Biochemist: The target is an archaeal YgiT-type zinc finger protein: MTKTDIKCVICAAQTEEAKDLVVTSTVQGREIVITGLTGTRCPECGEQYVDAKSSRKALEIANKFRKPAIVFKRKVTVSGGRRVIGIPEEIDRALGKKENVDLWLEGNKIVAEIY

The starting minibinder is: NEEEEKRRLKEELRREMREMRRELRRMREEQGASREELREELYRFGERLNERFIEVLEMGDDDVIMATPPRSSNLGEGHFFLVLFNQ

Structure prediction before any mutation:
């Protein structure tokens, strides 16, 4: 048992190092269980304190299960020698009078910020 | 200034954490609060500050230790993280 300097916020007991921490979460109606996380655990009440690196890992895993709320499918076409993607009618309606866009790439995603 | 805003956010969270620890200690030692009452207060605190905790976590700061609820029901839709600053 490796004791740590971190005290349980519930019991004030000295916590112990742990590498088998578990986070259970619900993502869009699906339950996921993320195991093998590191941090500390309170020996009296069992409260877990996941360290920063494992917390980022858990967040990344959970985000992989999150789907966008609405997905519009469109084909990329060519017009005037350039690729073109049409703005879905529903998105266009939501944008209103906005006429400007900043575009950039994030991996395989084209990101558009309209204003 | 984005770096100044991030530094201010971390300091704000440190102050909030110190106050939360003081309140939980008071509840435990002076008011005889049960573990469930203490846990409820801890989770209310975390829910209020969740988005700010996620921002600090994503900064890649390794001097931050997270507390998560043992069985979070909504991690992927507004993650509930409690950030503990380790001295």
């Amino acid at each position: 048992m490796t004791k740590t300097d971190i005290k349980c916020v519930i019991c004030a007991a000295q916590t112990e190092e742990a590498k088998d921490l578990v986070v259970t979460s619900t993502v869009q109606g699906r339950e996921i269980v993320i195991t093998g996380l590191t941090g500390t655990r309170c020996p009296e009440c069992g409260e877990q304190y996941v360290d920063a690196k494992s917390s980022r890992k858990a967040l990344e895993i959970a985000n992989k299960f999150r789907k966008p709320a609405i997905v519009f499918k469109r084909k990329v076409t060519v017009s005037g020698g350039r690729r073109v993607i049409g703005i879905p009618e529903e998105i266009d309606r939501a944008l209103g009078k906005k006429e400007n866009v900043d575009l950039w790439l994030e991996g395989n995603k084209i990101v558009a910020e309209i204003y | 200034n984005e770096e100044e805003e991030k530094r201010r956010l971390k300091e704000e969270l440190r102050r909030e954490m110190r106050e939360m620890r003081r309140e939980l200690r008071r509840m435990r030692e002076e008011q005889g609060a049960s573990r469930e009452e203490l846990r409820e207060e801890l989770y209310r605190f975390g829910e209020r500050l969740n988005e700010r905790f996620i921002e600090v976590l994503e900064m890649g700061d390794d001097d931050v230790i997270m507390a998560t609820p043992p069985r979070s029901s909504n991690l992927g839709e507004g993650h509930f993280f409690l950030v503990l600053f380790n001295q």

Where do they meet?

Structural biologist: The target's site includes a hydrophobic loop at V9 and I10, strands around T24 and E47 to V50, and a helix carrying S55, R56 and L59. All structures here are predicted, and the binding outcomes are computed from them rather than measured.

Biochemist: What does E58Q/E77D do to the binder?

Structural biologist: It is predicted to be tolerated, with little change. In the binder's second helix, Q58 rests against target L59 as glutamate did, suggesting the charge is dispensable. Loop residue D77 gains a salt bridge to target R66 without evident net benefit. The starting sequence remains the working design.

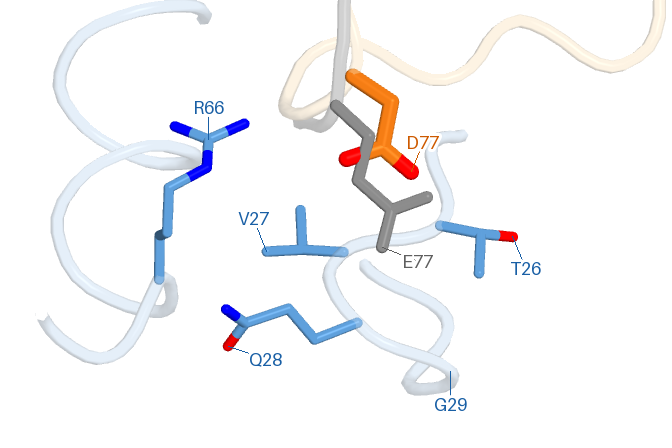
E77D near target Q28 and R66, with the old side chain gray, the new one orange and target residues blue. Here and below, any dashes link polar atoms that lie close in one sampled model; a bond that most other predictions lack is treated as absent in the text.

Biochemist: What about R39E/L42N, in the second helix?

Structural biologist: That is predicted to be severely damaging. R39 originally pairs with target E47, while L42 covers target V9 and I10. No reliable pose emerges afterward, so charge repulsion and lost hydrophobic packing are only plausible explanations.

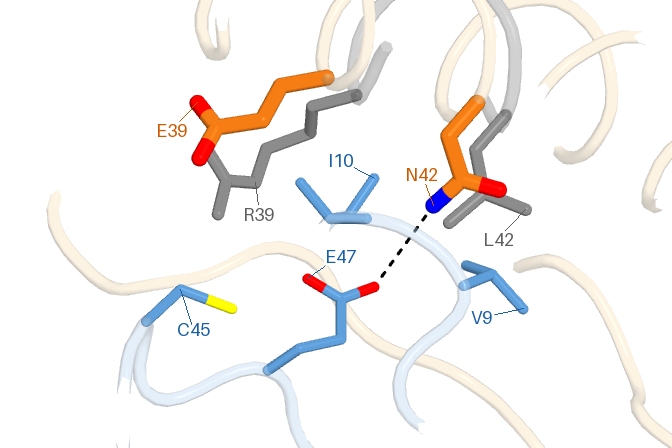
R39E/L42N with target V9, I10, C45 and E47.

Biochemist: And R28W/L42V/P70K?

Structural biologist: This design is predicted to be damaging. In the first helix, W28 loses arginine's hydrogen bond to the target's I10 backbone. The shorter V42 hardly reaches target V9 and I10, and loop residue K70 loses proline's faint contacts. Any of these could contribute.

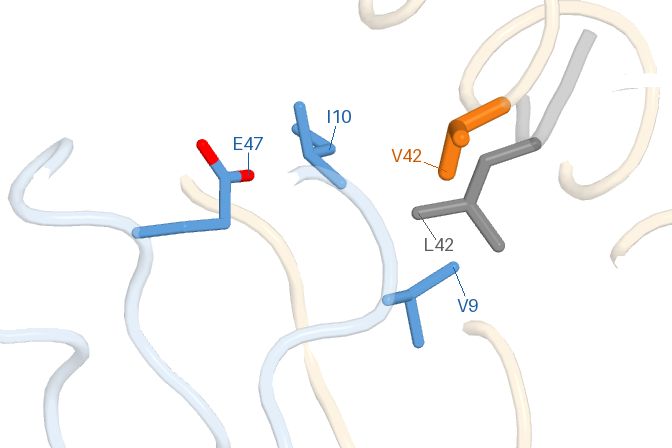
L42V beside target V9, I10 and E47.

Biochemist: How does L57S/F81W fare?

Structural biologist: It is predicted to be very damaging. Helical L57 nestles against target A52, S55 and R56, with a backbone hydrogen bond to R56; small, polar serine only grazes that surface. On the second strand, W81 keeps target S55 but trades L59 for A58.

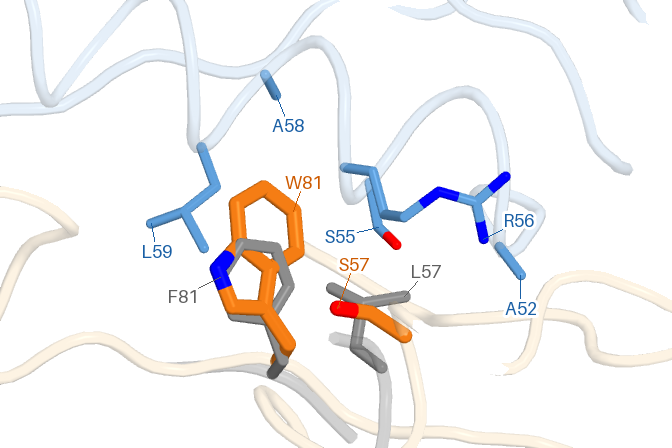
L57S/F81W with target A52, S55, R56, A58 and L59.

Biochemist: What happens with I54F/G60P/L75A?

Structural biologist: The combination is predicted to be damaging. Helical F54 now meets target R66, and the P60 backbone bonds to target R56. However, shortening loop residue L75 removes its packing against target S25, and binder R28 loses its hydrogen bond. New contacts need not mean a better interface.

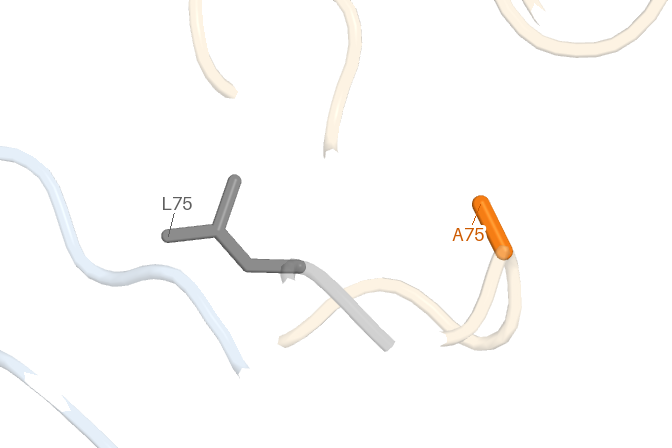
L75A, with the old binder overlaid on the new pose and no target residue close enough to draw.

Biochemist: And R39N/P70S?

Structural biologist: This pair is predicted to be damaging. Short, neutral N39 gives up the salt bridge to target E47, and binder Y43 loses its hydrogen bond there too. S70 merely exchanges faint contacts, so I suspect the losses at E47.

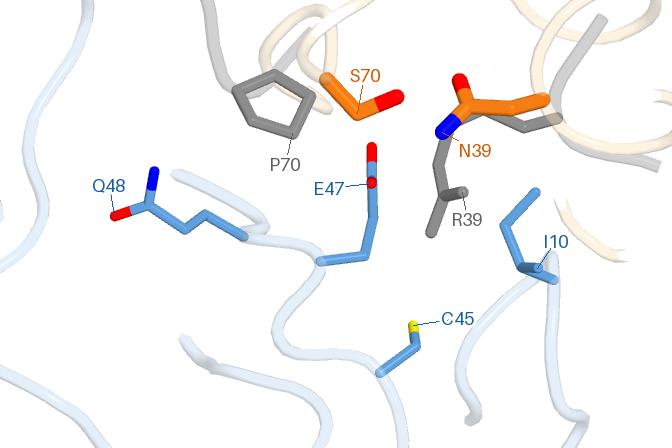
R39N/P70S near target I10, C45, E47 and Q48.

Biochemist: What about I65Y/F81Y, in the strands?

Structural biologist: It is predicted to be advantageous and becomes the working design. I65 meets only target I6, whereas tyrosine's broad ring also spans Y49, V50 and D51. Binder T68 and P69 gain backbone hydrogen bonds to target Q48. Y81 loses phenylalanine's contacts with target S55 and L59, making Y65 the likelier contributor, though neither substitution is isolated.

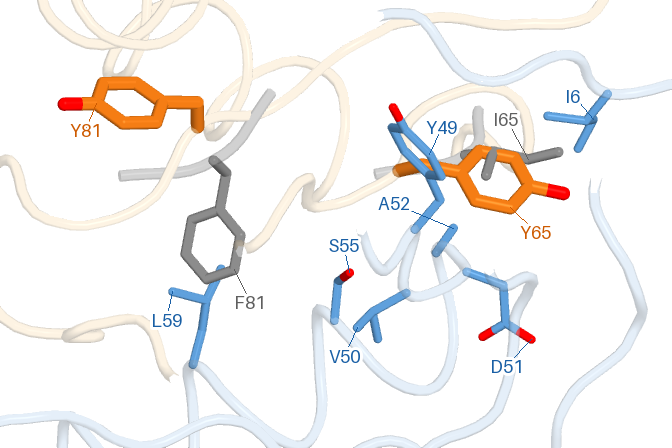
I65Y/F81Y with target I6, Y49, V50, D51, S55 and L59.

Biochemist: From there, what does R35P/Y65I/V83K do?

Structural biologist: It is predicted to be severely damaging. In the second helix, P35 loses arginine's salt bridge and hydrogen bond to target E44. I65 lacks tyrosine's contact with target I6, and K83 puts a charge where the strand's valine brushed target Y49. Their individual costs are unclear.

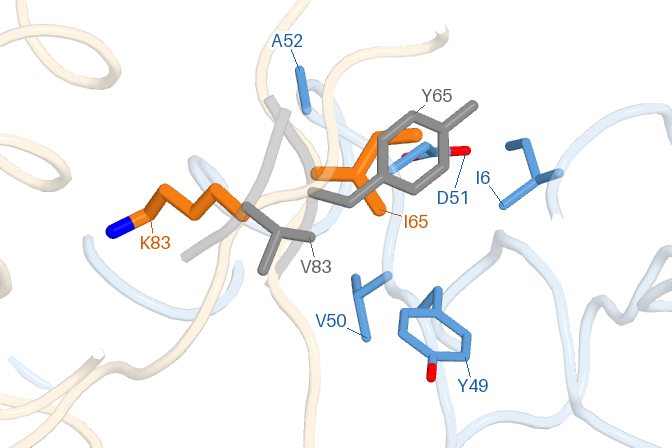
Y65I/V83K near target I6, Y49, V50 and D51.

Biochemist: How about L57M/G60E?

Structural biologist: That is predicted to be damaging. M57 keeps target S55 and R56 but loses A52 and the backbone hydrogen bond, so leucine's branched shape may matter. E60 stays marginal, while neighboring binder residues D61 and D62 lose their bonds to target R56.

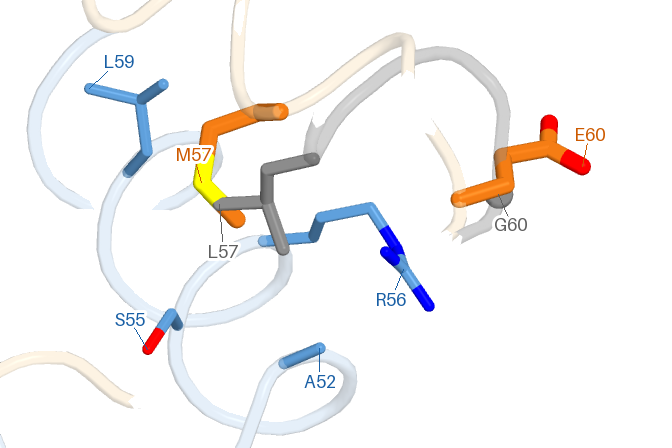
L57M/G60E with target A52, S55, R56 and L59.

Biochemist: And T68I/R71E/L82F?

Structural biologist: These are predicted to be advantageous together and join the working design. I68 retains threonine's backbone pairing with target Q48 and adds packing against V23, Q48 and V50. F82 reaches target L59, where leucine had no lasting contact. Both strands plausibly cover more hydrophobic surface, while loop position 71 stays unengaged.

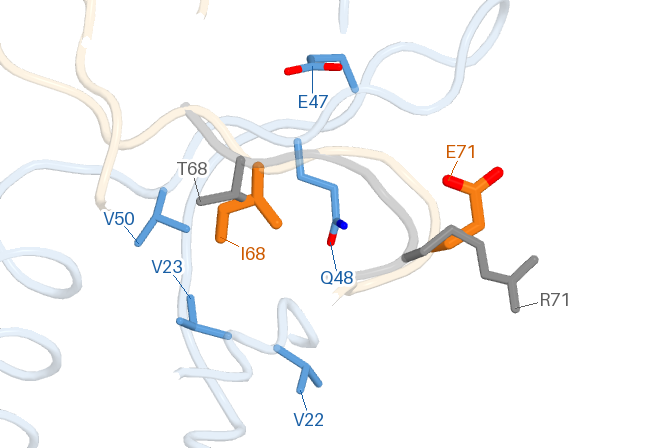
T68I/R71E near target V23, Q48 and V50.

Biochemist: What comes of N74G/F85L, in the loops?

Structural biologist: The pair is predicted to be tolerated, and the working design stands. G74 loses asparagine's packing against target T24 and hydrogen bond to E31. L85 keeps target I6 and Y49 but misses V9. The contacts don't explain why these losses cost so little.

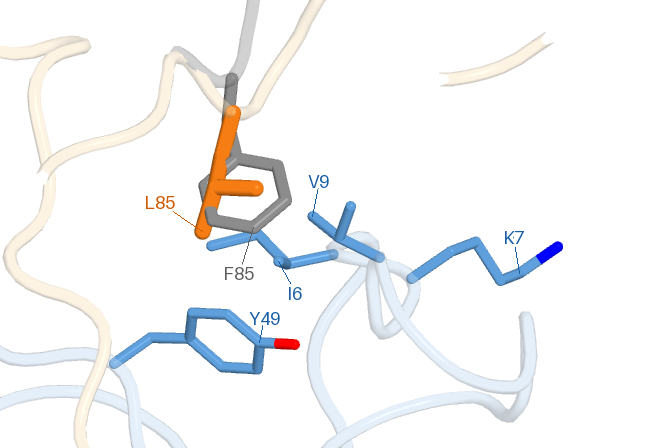
F85L beside target I6, K7, V9 and Y49.

Biochemist: What about R21K/G60Y/P70Y?

Structural biologist: This design is predicted to be highly damaging. Helical K21, like arginine, only skims target V9. Y60 gains a backbone bond to target R56, but Y70 loses proline's fit against target G46. Replacing glycine and proline may distort the binder's loops.

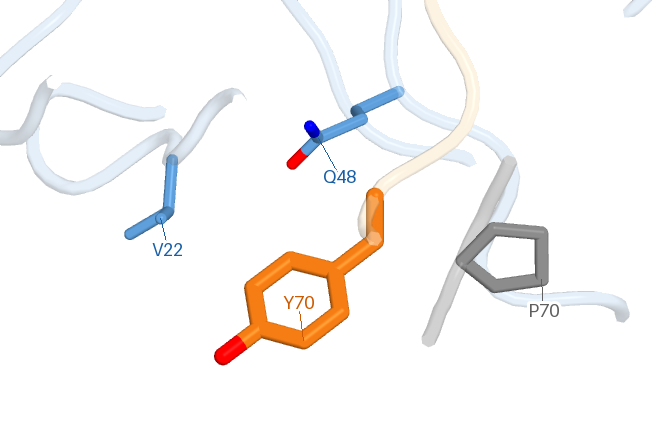
P70Y near target V22 and Q48, with the old binder overlaid on the new pose.

Biochemist: And M66N/S73T?

Structural biologist: It is predicted to be severely damaging. On the first strand, N66 preserves backbone pairing with target V50 but loses methionine's packing against V50 and S55. Loop position 73 grazes target T24 either way, which points toward lost hydrophobic contact at 66.

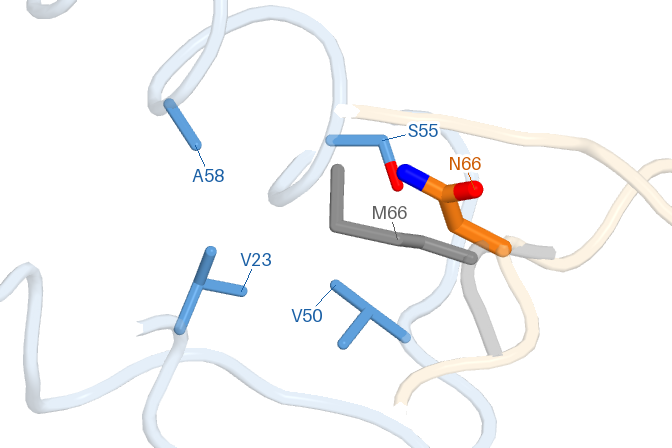
M66N with target V23, V50, S55 and A58.

Biochemist: How does R39Q/D62L/F85L fare?

Structural biologist: The set is predicted to be damaging. Q39 reduces the salt bridge with target E47 to a hydrogen bond, and loop residue L62 cannot keep aspartate's bridge to target R56. L85 again misses target V9, but that appeared in a tolerated design, so the lost charges are likelier causes.

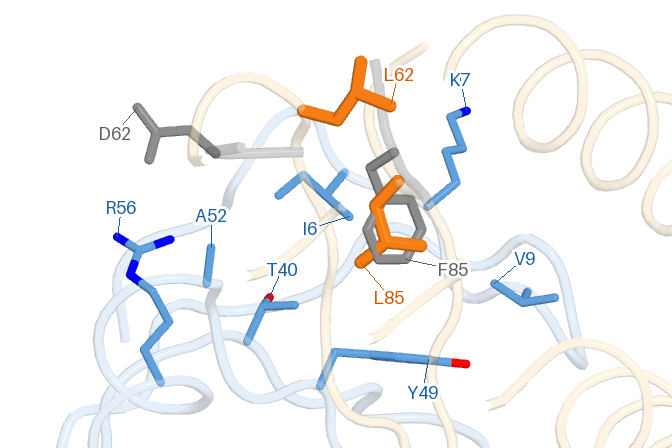
D62L/F85L with target I6, V9, Y49, A52 and R56.

Biochemist: What does R35P/S72G do?

Structural biologist: It is predicted to be advantageous, and both substitutions are kept. P35 surrenders arginine's contacts with target E44 and C45 and only brushes I10. Loop residue G72 newly grazes target Q48, while binder L75 gains packing against target V23. Glycine may let that loop settle, but the contacts don't clearly explain the gain.

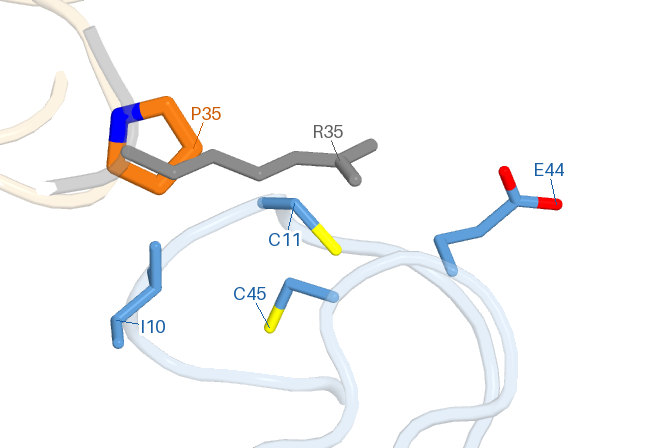
R35P near target I10, C11, E44 and C45.

Biochemist: And L57P/E58W/P70N?

Structural biologist: That is predicted to be very damaging. P57 loses all of leucine's contacts, perhaps by disrupting the helix. The pose shifts, W58 lies against target S55, R56 and L59, and binder D61 and D62 release R56. N70 exchanges packing against target G46 for a bond to the C45 backbone.

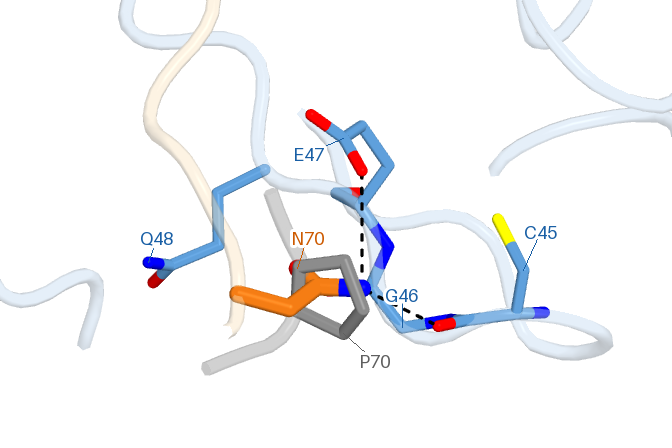
P70N beside target C45, G46, E47 and Q48.

Biochemist: Which design is best overall?

Structural biologist: The one carrying R35P/I65Y/T68I/R71E/S72G/F81Y/L82F, predicted to be far better than the start, with a confidently modelled interface: NEEEEKRRLKEELRREMREMRRELRRMREEQGASPEELREELYRFGERLNERFIEVLEMGDDDVYMAIPPEGSNLGEGHFYFVLFNQ

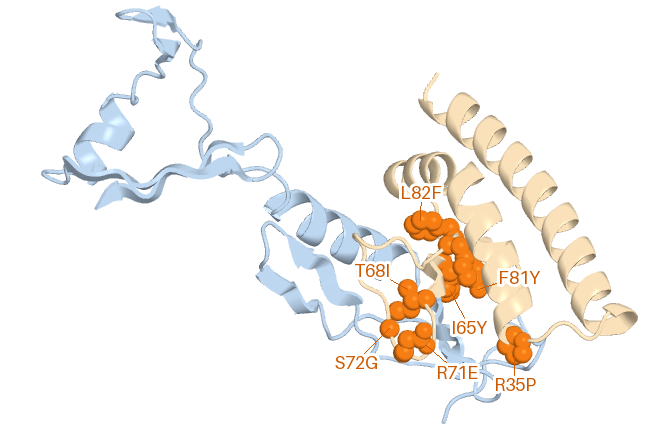
The final complex, with the target pale blue, the binder pale orange and substituted side chains as orange spheres.

Biochemist: So what does this target want from a binder?

Structural biologist: The predictions favor a binder strand paired with the target backbone from Q48 to A52, bearing aromatic Y65 and hydrophobic M66 and I68. Around it, they favor leucine at binder 42 against target V9 and I10, and at binder 57 against the target helix. Complementary charges flank this packing, with binder R39 facing target E47 and binder D62 facing target R56.

They disfavor small polar residues at binder 42, 57 and 66, removing those charges, and replacing P70 or G60, whereas positions 74 and 85 appear more forgiving. Because substitutions come in groups, each positional preference remains an inference.